Side-chain choices for a minibinder against a DUF3617 family protein

How do you cover exposed leucine and methionine side chains without stranding the charges and backbone polar groups beside them? That is the problem at this loop-rich site on a DUF3617 family protein from Steroidobacteraceae. All structures and binding effects here come from computation, not measurement.

Target sequence: MQSMWRICLLLALGTSMTDAPLRYDLTAETSMPHLEENLRYTIERSQRCLGRDDLASAFPVLHHPSLAGCQLREQSHDENTFSYQLVCHRASGTTGQATWHVEEHLIRGTLDVKLGGKNMTFSQRVTGRAMGQCSSMGEGPV

Starting binder, 63 residues with two helices: MTDKEIFIELFYYHEEQFLKAIRKAVARGEDFIDKAGGEGITEEQARKKFAKELKRFLKIMDA

In silico complex, binder last:
Amino acid sequence: MQSMWRICLLLALGTSMTDAPLRYDLTAETSMPHLEENLRYTIERSQRCLGRDDLASAFPVLHHPSLAGCQLREQSHDENTFSYQLVCHRASGTTGQATWHVEEHLIRGTLDVKLGGKNMTFSQRVTGRAMGQCSSMGEGPV
Amino acid sequence: MTDKEIFIELFYYHEEQFLKAIRKAVARGEDFIDKAGGEGITEEQARKKFAKELKRFLKIMDA
Repeated sequence: MQSMWRICLLLALGTSMTDAPLRYDLTAETSMPHLEENLRYTIERSQRCLGRDDLASAFPVLHHPSLAGCQLREQSHDENTFSYQLVCHRASGTTGQATWHVEEHLIRGTLDVKLGGKNMTFSQRVTGRAMGQCSSMGEGPV
Repeated sequence: MTDKEIFIELFYYHEEQFLKAIRKAVARGEDFIDKAGGEGITEEQARKKFAKELKRFLKIMDA
């Protein structure tokens, strides 16, 4: 009886991202820190439906033709943090790392891309705030 | 795509996002003021700056 009660206490797990996708209001910032100071940062807003399995593709830049030969492969995760390696076909000098931190109604992602040997970087940071349930036609922007 | 080509495309992606932000500010009747200078920058000024930066980056990548 008491051991089953302790198992039931695990039902307070609503702090992680569910399997059901949510509609997120996304703020994406791109950064090229080696540019002249006033050109370094941009901000774009969009909306997208995202579930847990969508995080690896949730950075808008990954849908741009410039990275069509690249994808994020999950390296590890703990309860709320997912880590990824950027893998680019036929462009082995281009590397990258990404993370997602996931809370009940908030996701934060960072993708860093490097051109090997040249100390040149491109970064994208995404903050997503949950707005509600998704419809099948409510997918976010590219 | 080669490593160099990928990075050039990422530079253009960033430039495109930056110019979009300027156009949106202009459409709202505002100056685009980035945090670095506190002064507005026009689309023409931004294009010239990006062209200069791209030329510098190409030299670095070819070194």

Each design is made from the best so far, the incumbent, and compared with it. Edits carry forward only when a design becomes the incumbent. Edited residues are the binder's, and the partners they touch are the target's.

1. The first design has tryptophan in place of Met61, which rests on target Met120 from helix 2. Predicted binding is about the same. The indole also reaches Leu115 and Lys118, but the binder's terminal Ala63 loses its hydrogen bond to Lys118, perhaps cancelling the gain.

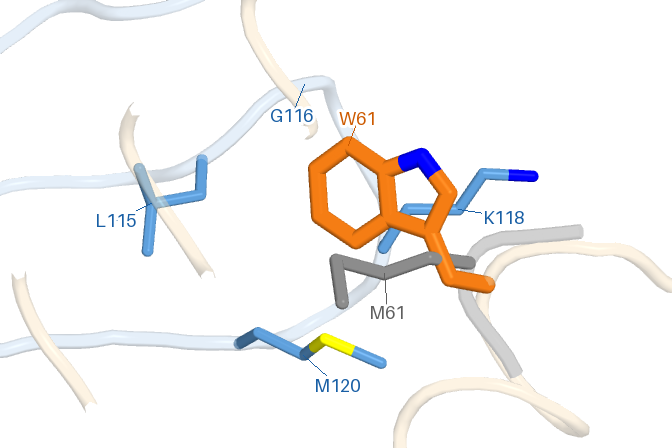
Tryptophan (orange) in place of Met61 (gray), with target Leu115, Lys118 and Met120 (blue). The close-ups each come from a single predicted structure, whose polar contacts are dashed; a bond that most other predictions lack is treated as absent in the text.

2. This design puts phenylalanine in place of Lys4 and leucine in place of both His14 and Lys49. Lys4 has no steady partner, His14 hydrogen-bonds to target Thr30 and the backbone of Leu39 and Arg40, and Lys49 pairs with Glu36. Predicted binding is far weaker. No reliable pose emerges; losing the histidine's polar network is a plausible cause, though untested alone.

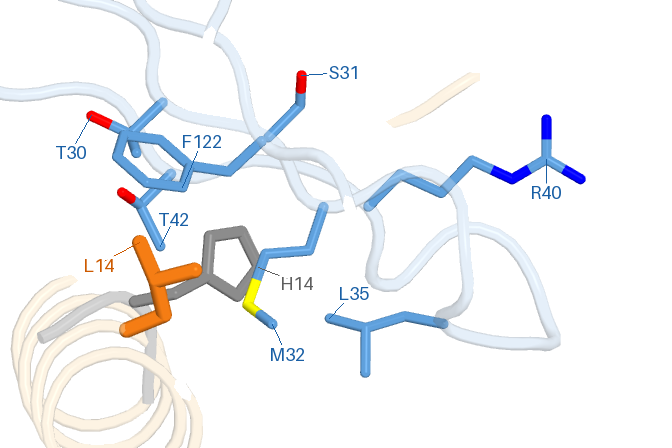
Leucine in place of His14, with target Thr30, Met32, Arg40 and Thr42.

3. Next come valine in place of Asp3, methionine in place of Arg56 and tryptophan in place of Ile60. Asp3 hydrogen-bonds to target Gly93 and Thr94, Arg56 bonds to the His34 backbone, and Ile60 touches Met120. Together they weaken predicted binding. Val3 shifts to Leu115 and Gly116, Met56 finds no lasting partner and Trp60 adds Lys118, so lost hydrogen bonds may outweigh new packing.

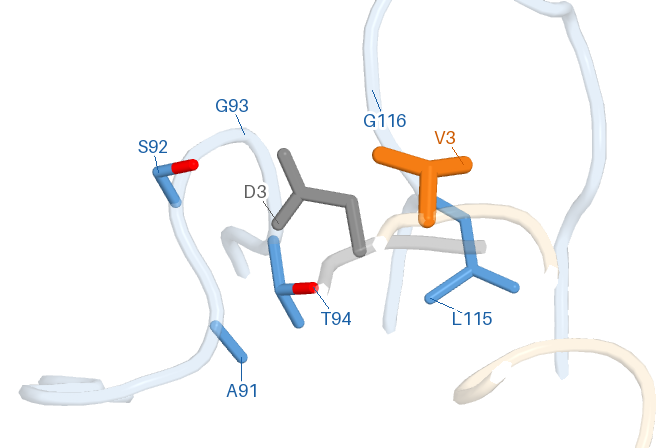
Valine in place of Asp3, with target Gly93, Thr94 and Leu115.

4. Histidine in place of Asp3 changes only that helix 1 link to target Gly93 and Thr94. Predicted binding becomes much weaker. The ring lies against Leu115 and Gly116 instead, suggesting that this incumbent depends on the aspartate's hydrogen bonds to seat the helix tip.

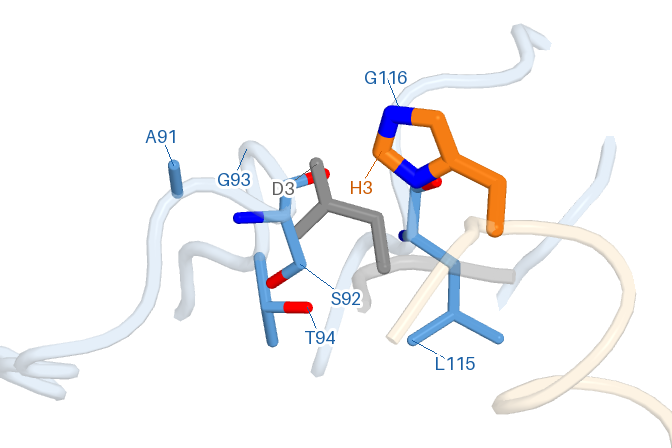
Histidine in place of Asp3, with target Gly93, Thr94 and Gly116.

5. Leucine in place of Lys49, now alone, alters a helix 2 residue that touches target Leu39 and forms a salt bridge with Glu36. Predicted binding hardly moves. Leucine keeps only the Leu39 contact, so the charge pair appears dispensable, and this edit alone cannot account for design 2.

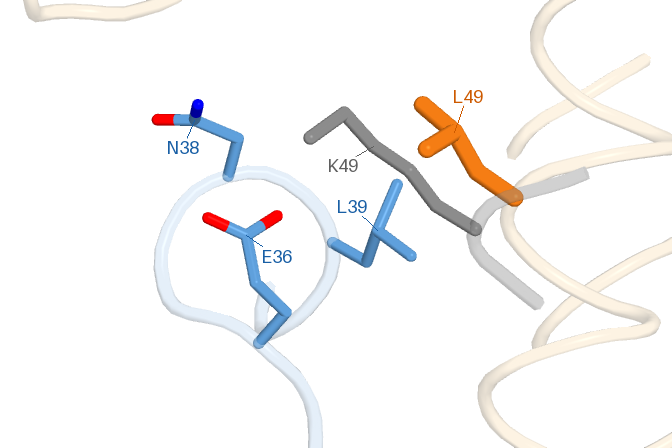
Leucine in place of Lys49, with target Glu36 and Leu39.

6. Serine in place of Ile6 shortens a helix 1 side chain lying against target Thr94. The result is weaker predicted binding. Serine only grazes Ser66 and Leu115, and binder Met1 and Asp3 lose packing too; it is probably too small to support this end of the helix.

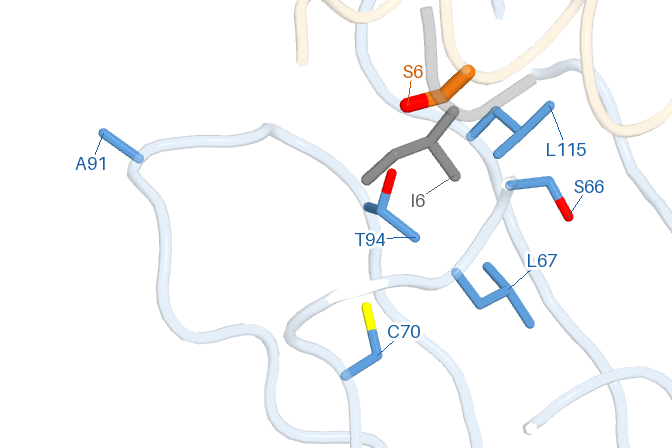
Serine in place of Ile6, with target Ser66, Thr94 and Leu115.

7. One turn along, tryptophan goes in place of Leu10, which nestles against target Leu67 and Phe122. Binding is predicted to be far weaker. The indole trades Leu67 for Thr30, Met32 and Val61, while binder Asp3 loses its bond to Gly93. The extra bulk likely displaces the helix.

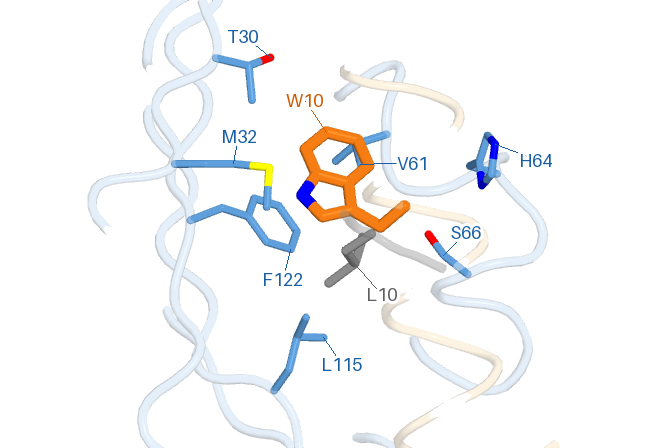
Tryptophan in place of Leu10, with target Thr30, Met32, Val61 and Phe122.

8. In the binder's connecting loop, proline goes in place of Asp34, which touches target Asn38. Predicted binding is stronger, and this becomes the incumbent. Proline touches the same residue, so contacts do not explain the gain; its ring may stiffen the loop in a useful shape.

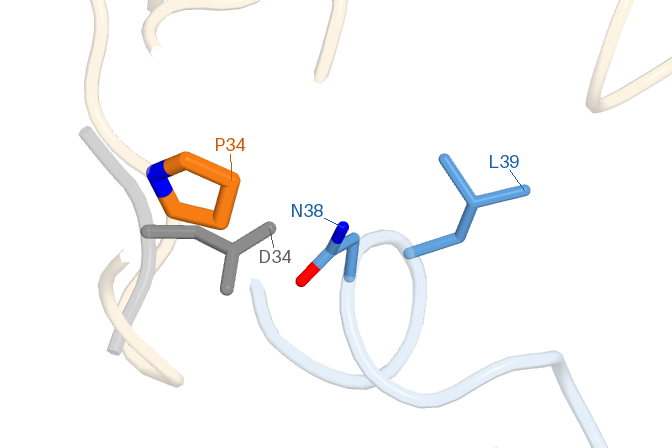
Proline in place of Asp34, with target Asn38 and Leu39.

9. Arginine in place of Gln17 changes a helix 1 residue that meets target Thr42 and hydrogen-bonds to Glu44. Predicted binding stays level. Arginine keeps Thr42 and forms a salt bridge with Glu44, which may barely repay the cost of stripping water from both charges.

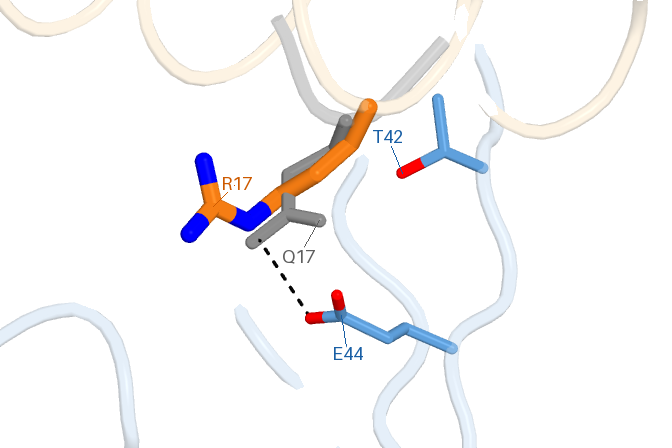
Arginine in place of Gln17, with target Thr42 and Glu44.

10. Serine in place of Phe50 removes a helix 2 ring that leans on target Leu39. Predicted binding weakens. Serine scarcely reaches the leucine, presumably leaving its nonpolar surface poorly covered.

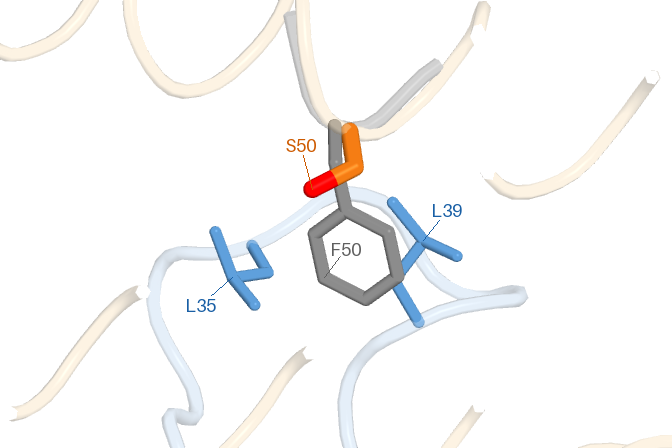
Serine in place of Phe50, with target Leu35 and Leu39.

11. Leucine in place of Gln17 revisits the contact with target Thr42 and Glu44. Stronger predicted binding makes this the incumbent, with Pro34 retained. Leucine gives up the hydrogen bond but stays on Thr42, and binder Tyr13 gains a bond to the target's Val61 backbone. Leucine may suit both the helix and the threonine's methyl group.

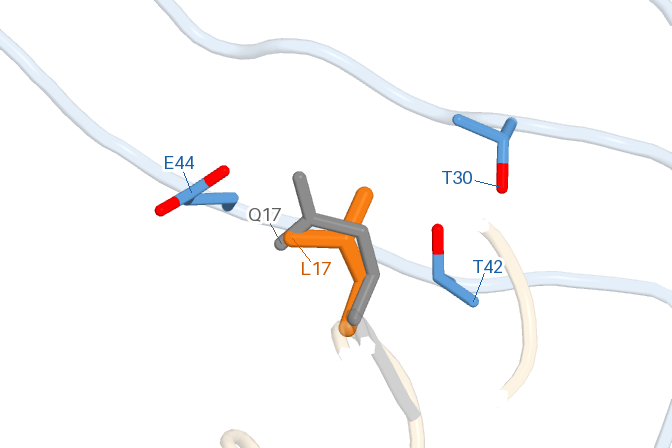
Leucine in place of Gln17, with target Thr30, Thr42 and Glu44.

12. Leucine in place of Phe57 trims a helix 2 residue spanning target His34, Leu35 and Met120. There is little change in predicted binding. Only the Met120 contact survives, suggesting that the ring's wider reach adds little.

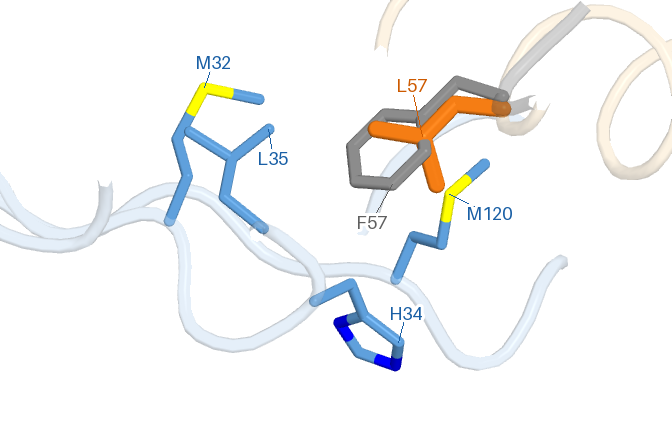
Leucine in place of Phe57, with target His34, Leu35 and Met120.

13. This design combines lysine in place of Tyr13, proline in place of Lys35 and leucine in place of Phe57. Tyr13 touches target Thr30, Val61, His64 and Phe122 and hydrogen-bonds to Val61 and Gln124; Lys35 meets Tyr41 and pairs with Glu29; Phe57 sits as before. Predicted binding strengthens, and all three edits enter the incumbent. Lys13 keeps only His64, Pro35 lies on Tyr41 and Ile43, and Leu57 just brushes its partners. Binder Asp3 also leaves Gly93 and bonds to the Gly117 backbone. A stiffer loop against the target strand could help, but no single edit can be credited.

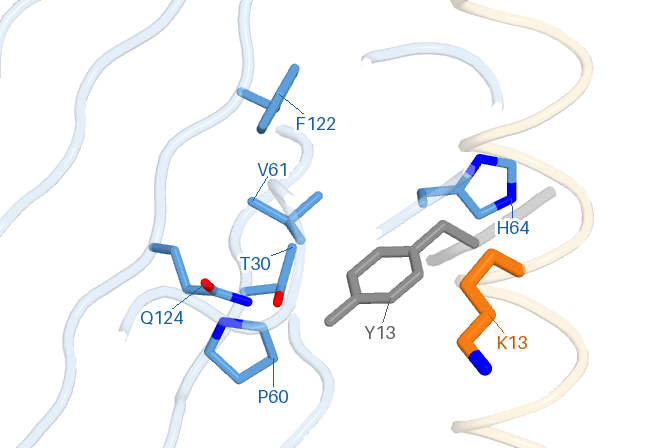
Lysine in place of Tyr13, with target Val61, His64 and Phe122.

14. Three residues touching target Leu39 change together: tryptophan in place of Phe18, arginine in place of Lys49 and valine in place of Phe50. Predicted binding comes out far weaker. The complex cannot be modelled with confidence, so crowding at position 18 and a gap at 50 are only guesses.

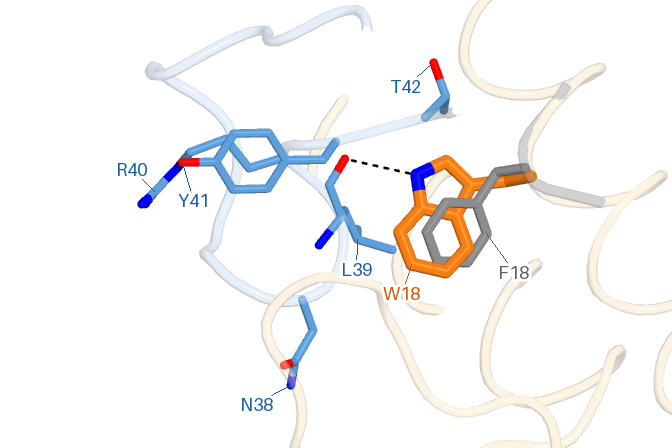
Tryptophan in place of Phe18, with target Asn38, Leu39 and Thr42.

15. Here tyrosine goes in place of Phe11, and glutamine in place of both Phe18 and Lys49. Phe11 touches target Leu35, Phe18 covers Asn38, Leu39 and Thr42, and Lys49 pairs with Glu36. Much weaker predicted binding follows. Tyr11 keeps Leu35, Gln18 bonds to the Asn38 backbone but leaves Thr42, and Gln49 loses the salt bridge. Since design 5 tolerates losing that bridge, I suspect the missing ring at 18, although it is not isolated.

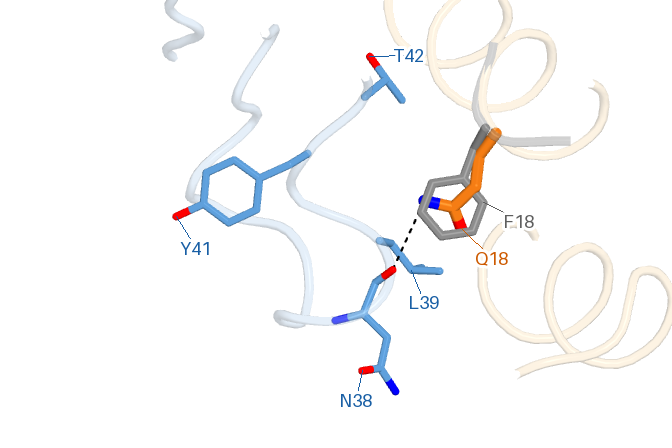
Glutamine in place of Phe18, with target Asn38, Leu39 and Thr42.

16. Glutamine goes in place of Ile6, which now touches target Ser66 and Leu115. Predicted binding holds steady. Glutamine retains Leu115 and hydrogen-bonds to Thr94 and the Ser66 backbone. Set beside serine on the earlier incumbent, this suggests that reach matters more than a purely nonpolar side chain.

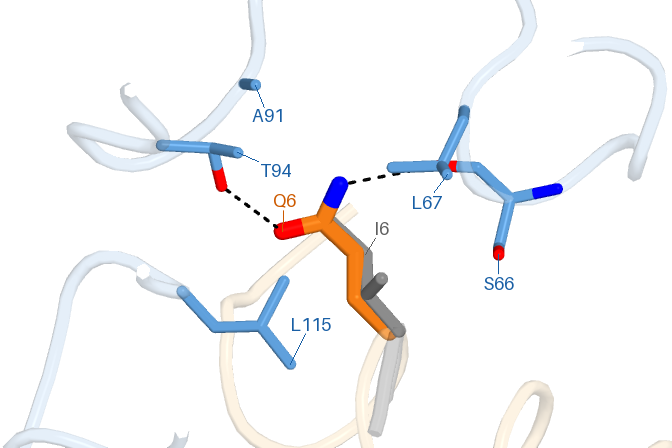
Glutamine in place of Ile6, with target Ser66, Thr94 and Leu115.

17. Histidine in place of Asp3 returns, with the aspartate now on target Leu115 and Gly116 and bonded to Gly117. Predicted binding is essentially unchanged. Histidine keeps that packing, reaches Gly93 and Met120, and bonds to the Ser92 backbone. Unlike in design 4, it supplies a replacement hydrogen bond, which may explain the tolerance.

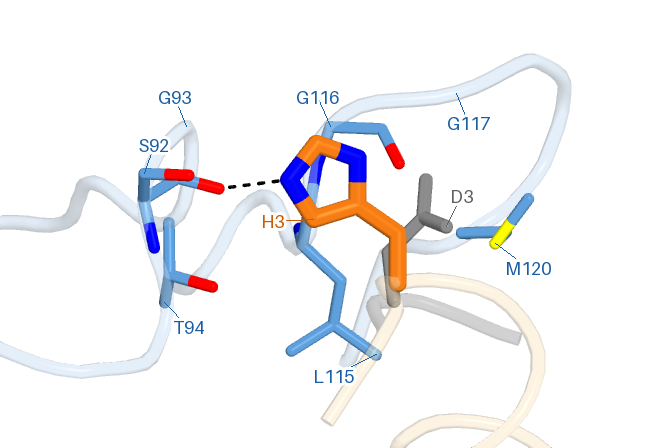
Histidine in place of Asp3, with target Ser92, Leu115 and Gly117.

18. Arginine in place of Lys49 keeps a positive charge where lysine meets target Glu36 and Leu39. Predicted binding is comparable to the incumbent's. The salt bridge persists without the Leu39 contact, so this position seems permissive, pointing suspicion in design 14 toward the other edits.

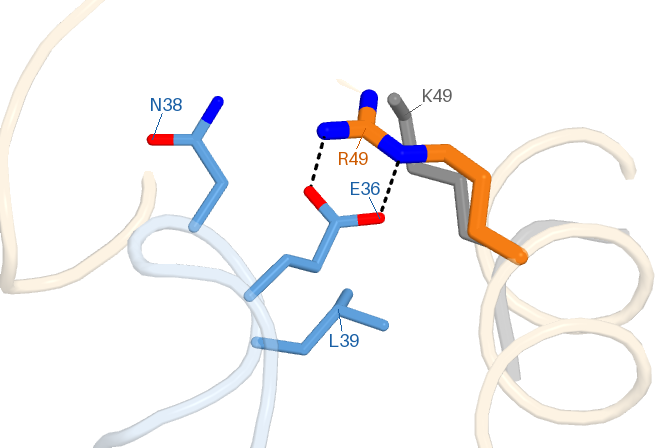
Arginine in place of Lys49, with target Glu36 and Leu39.

19. This design has isoleucine in place of Phe7, histidine in place of Phe18 and glutamate in place of Met61. Phe7 spans target Met32, Leu115 and Met120, Phe18 covers Asn38, Leu39 and Thr42, and Met61 touches Met120. Predicted binding weakens sharply. Ile7 keeps only Leu115, His18 leaves Asn38 but bonds to the Leu39 and Tyr41 backbone, and Glu61 merely skims Lys118. Reduced nonpolar coverage is a likely cause, though the edits cannot be separated.

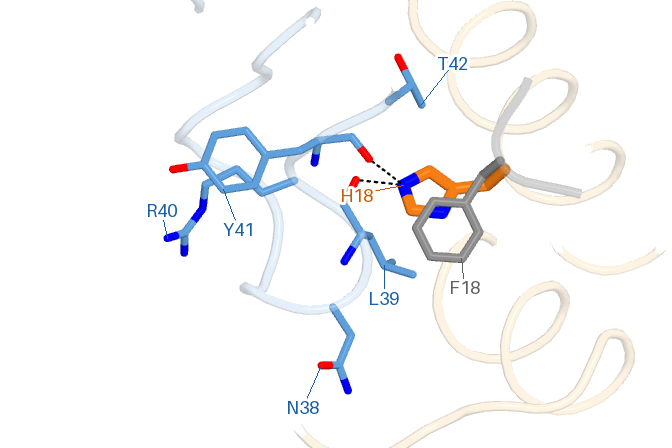
Histidine in place of Phe18, with target Leu39, Tyr41 and Thr42.

The best overall is design 13, carrying Lys13, Leu17, Pro34, Pro35 and Leu57. Its interface is confidently modelled, and its predicted binding is far stronger than the starting binder's.

Final sequence: MTDKEIFIELFYKHEELFLKAIRKAVARGEDFIPPAGGEGITEEQARKKFAKELKRLLKIMDA

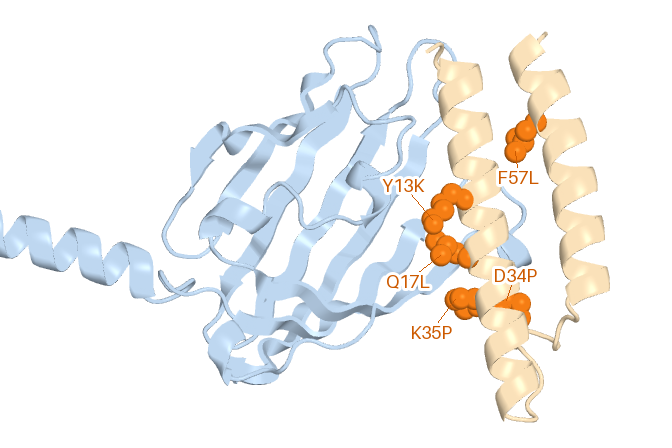
The final complex, with the target pale blue, the binder pale orange and side chains that differ from the start as orange spheres.

Against this target, the predictions favor well-fitted nonpolar side chains: binder Leu10 on target Leu67 and Phe122, Leu17 on Thr42, and Phe50 on Leu39. They also favor proline at binder position 34. Combined edits give less direct support for proline at 35, phenylalanine at 7 and 18, and histidine at 14 to satisfy the target's backbone.

Binder position 6 appears to need reach, whether polar or not, while the preference at 3 depends on how the helix tip sits. Positions 49, 57 and 61 tolerate the single edits tried, and salt bridges from 17 or 49 bring no clear predicted benefit. The predictions argue against overfilling position 10, shrinking 6 or 50 to serine, or stripping several nonpolar contacts at once.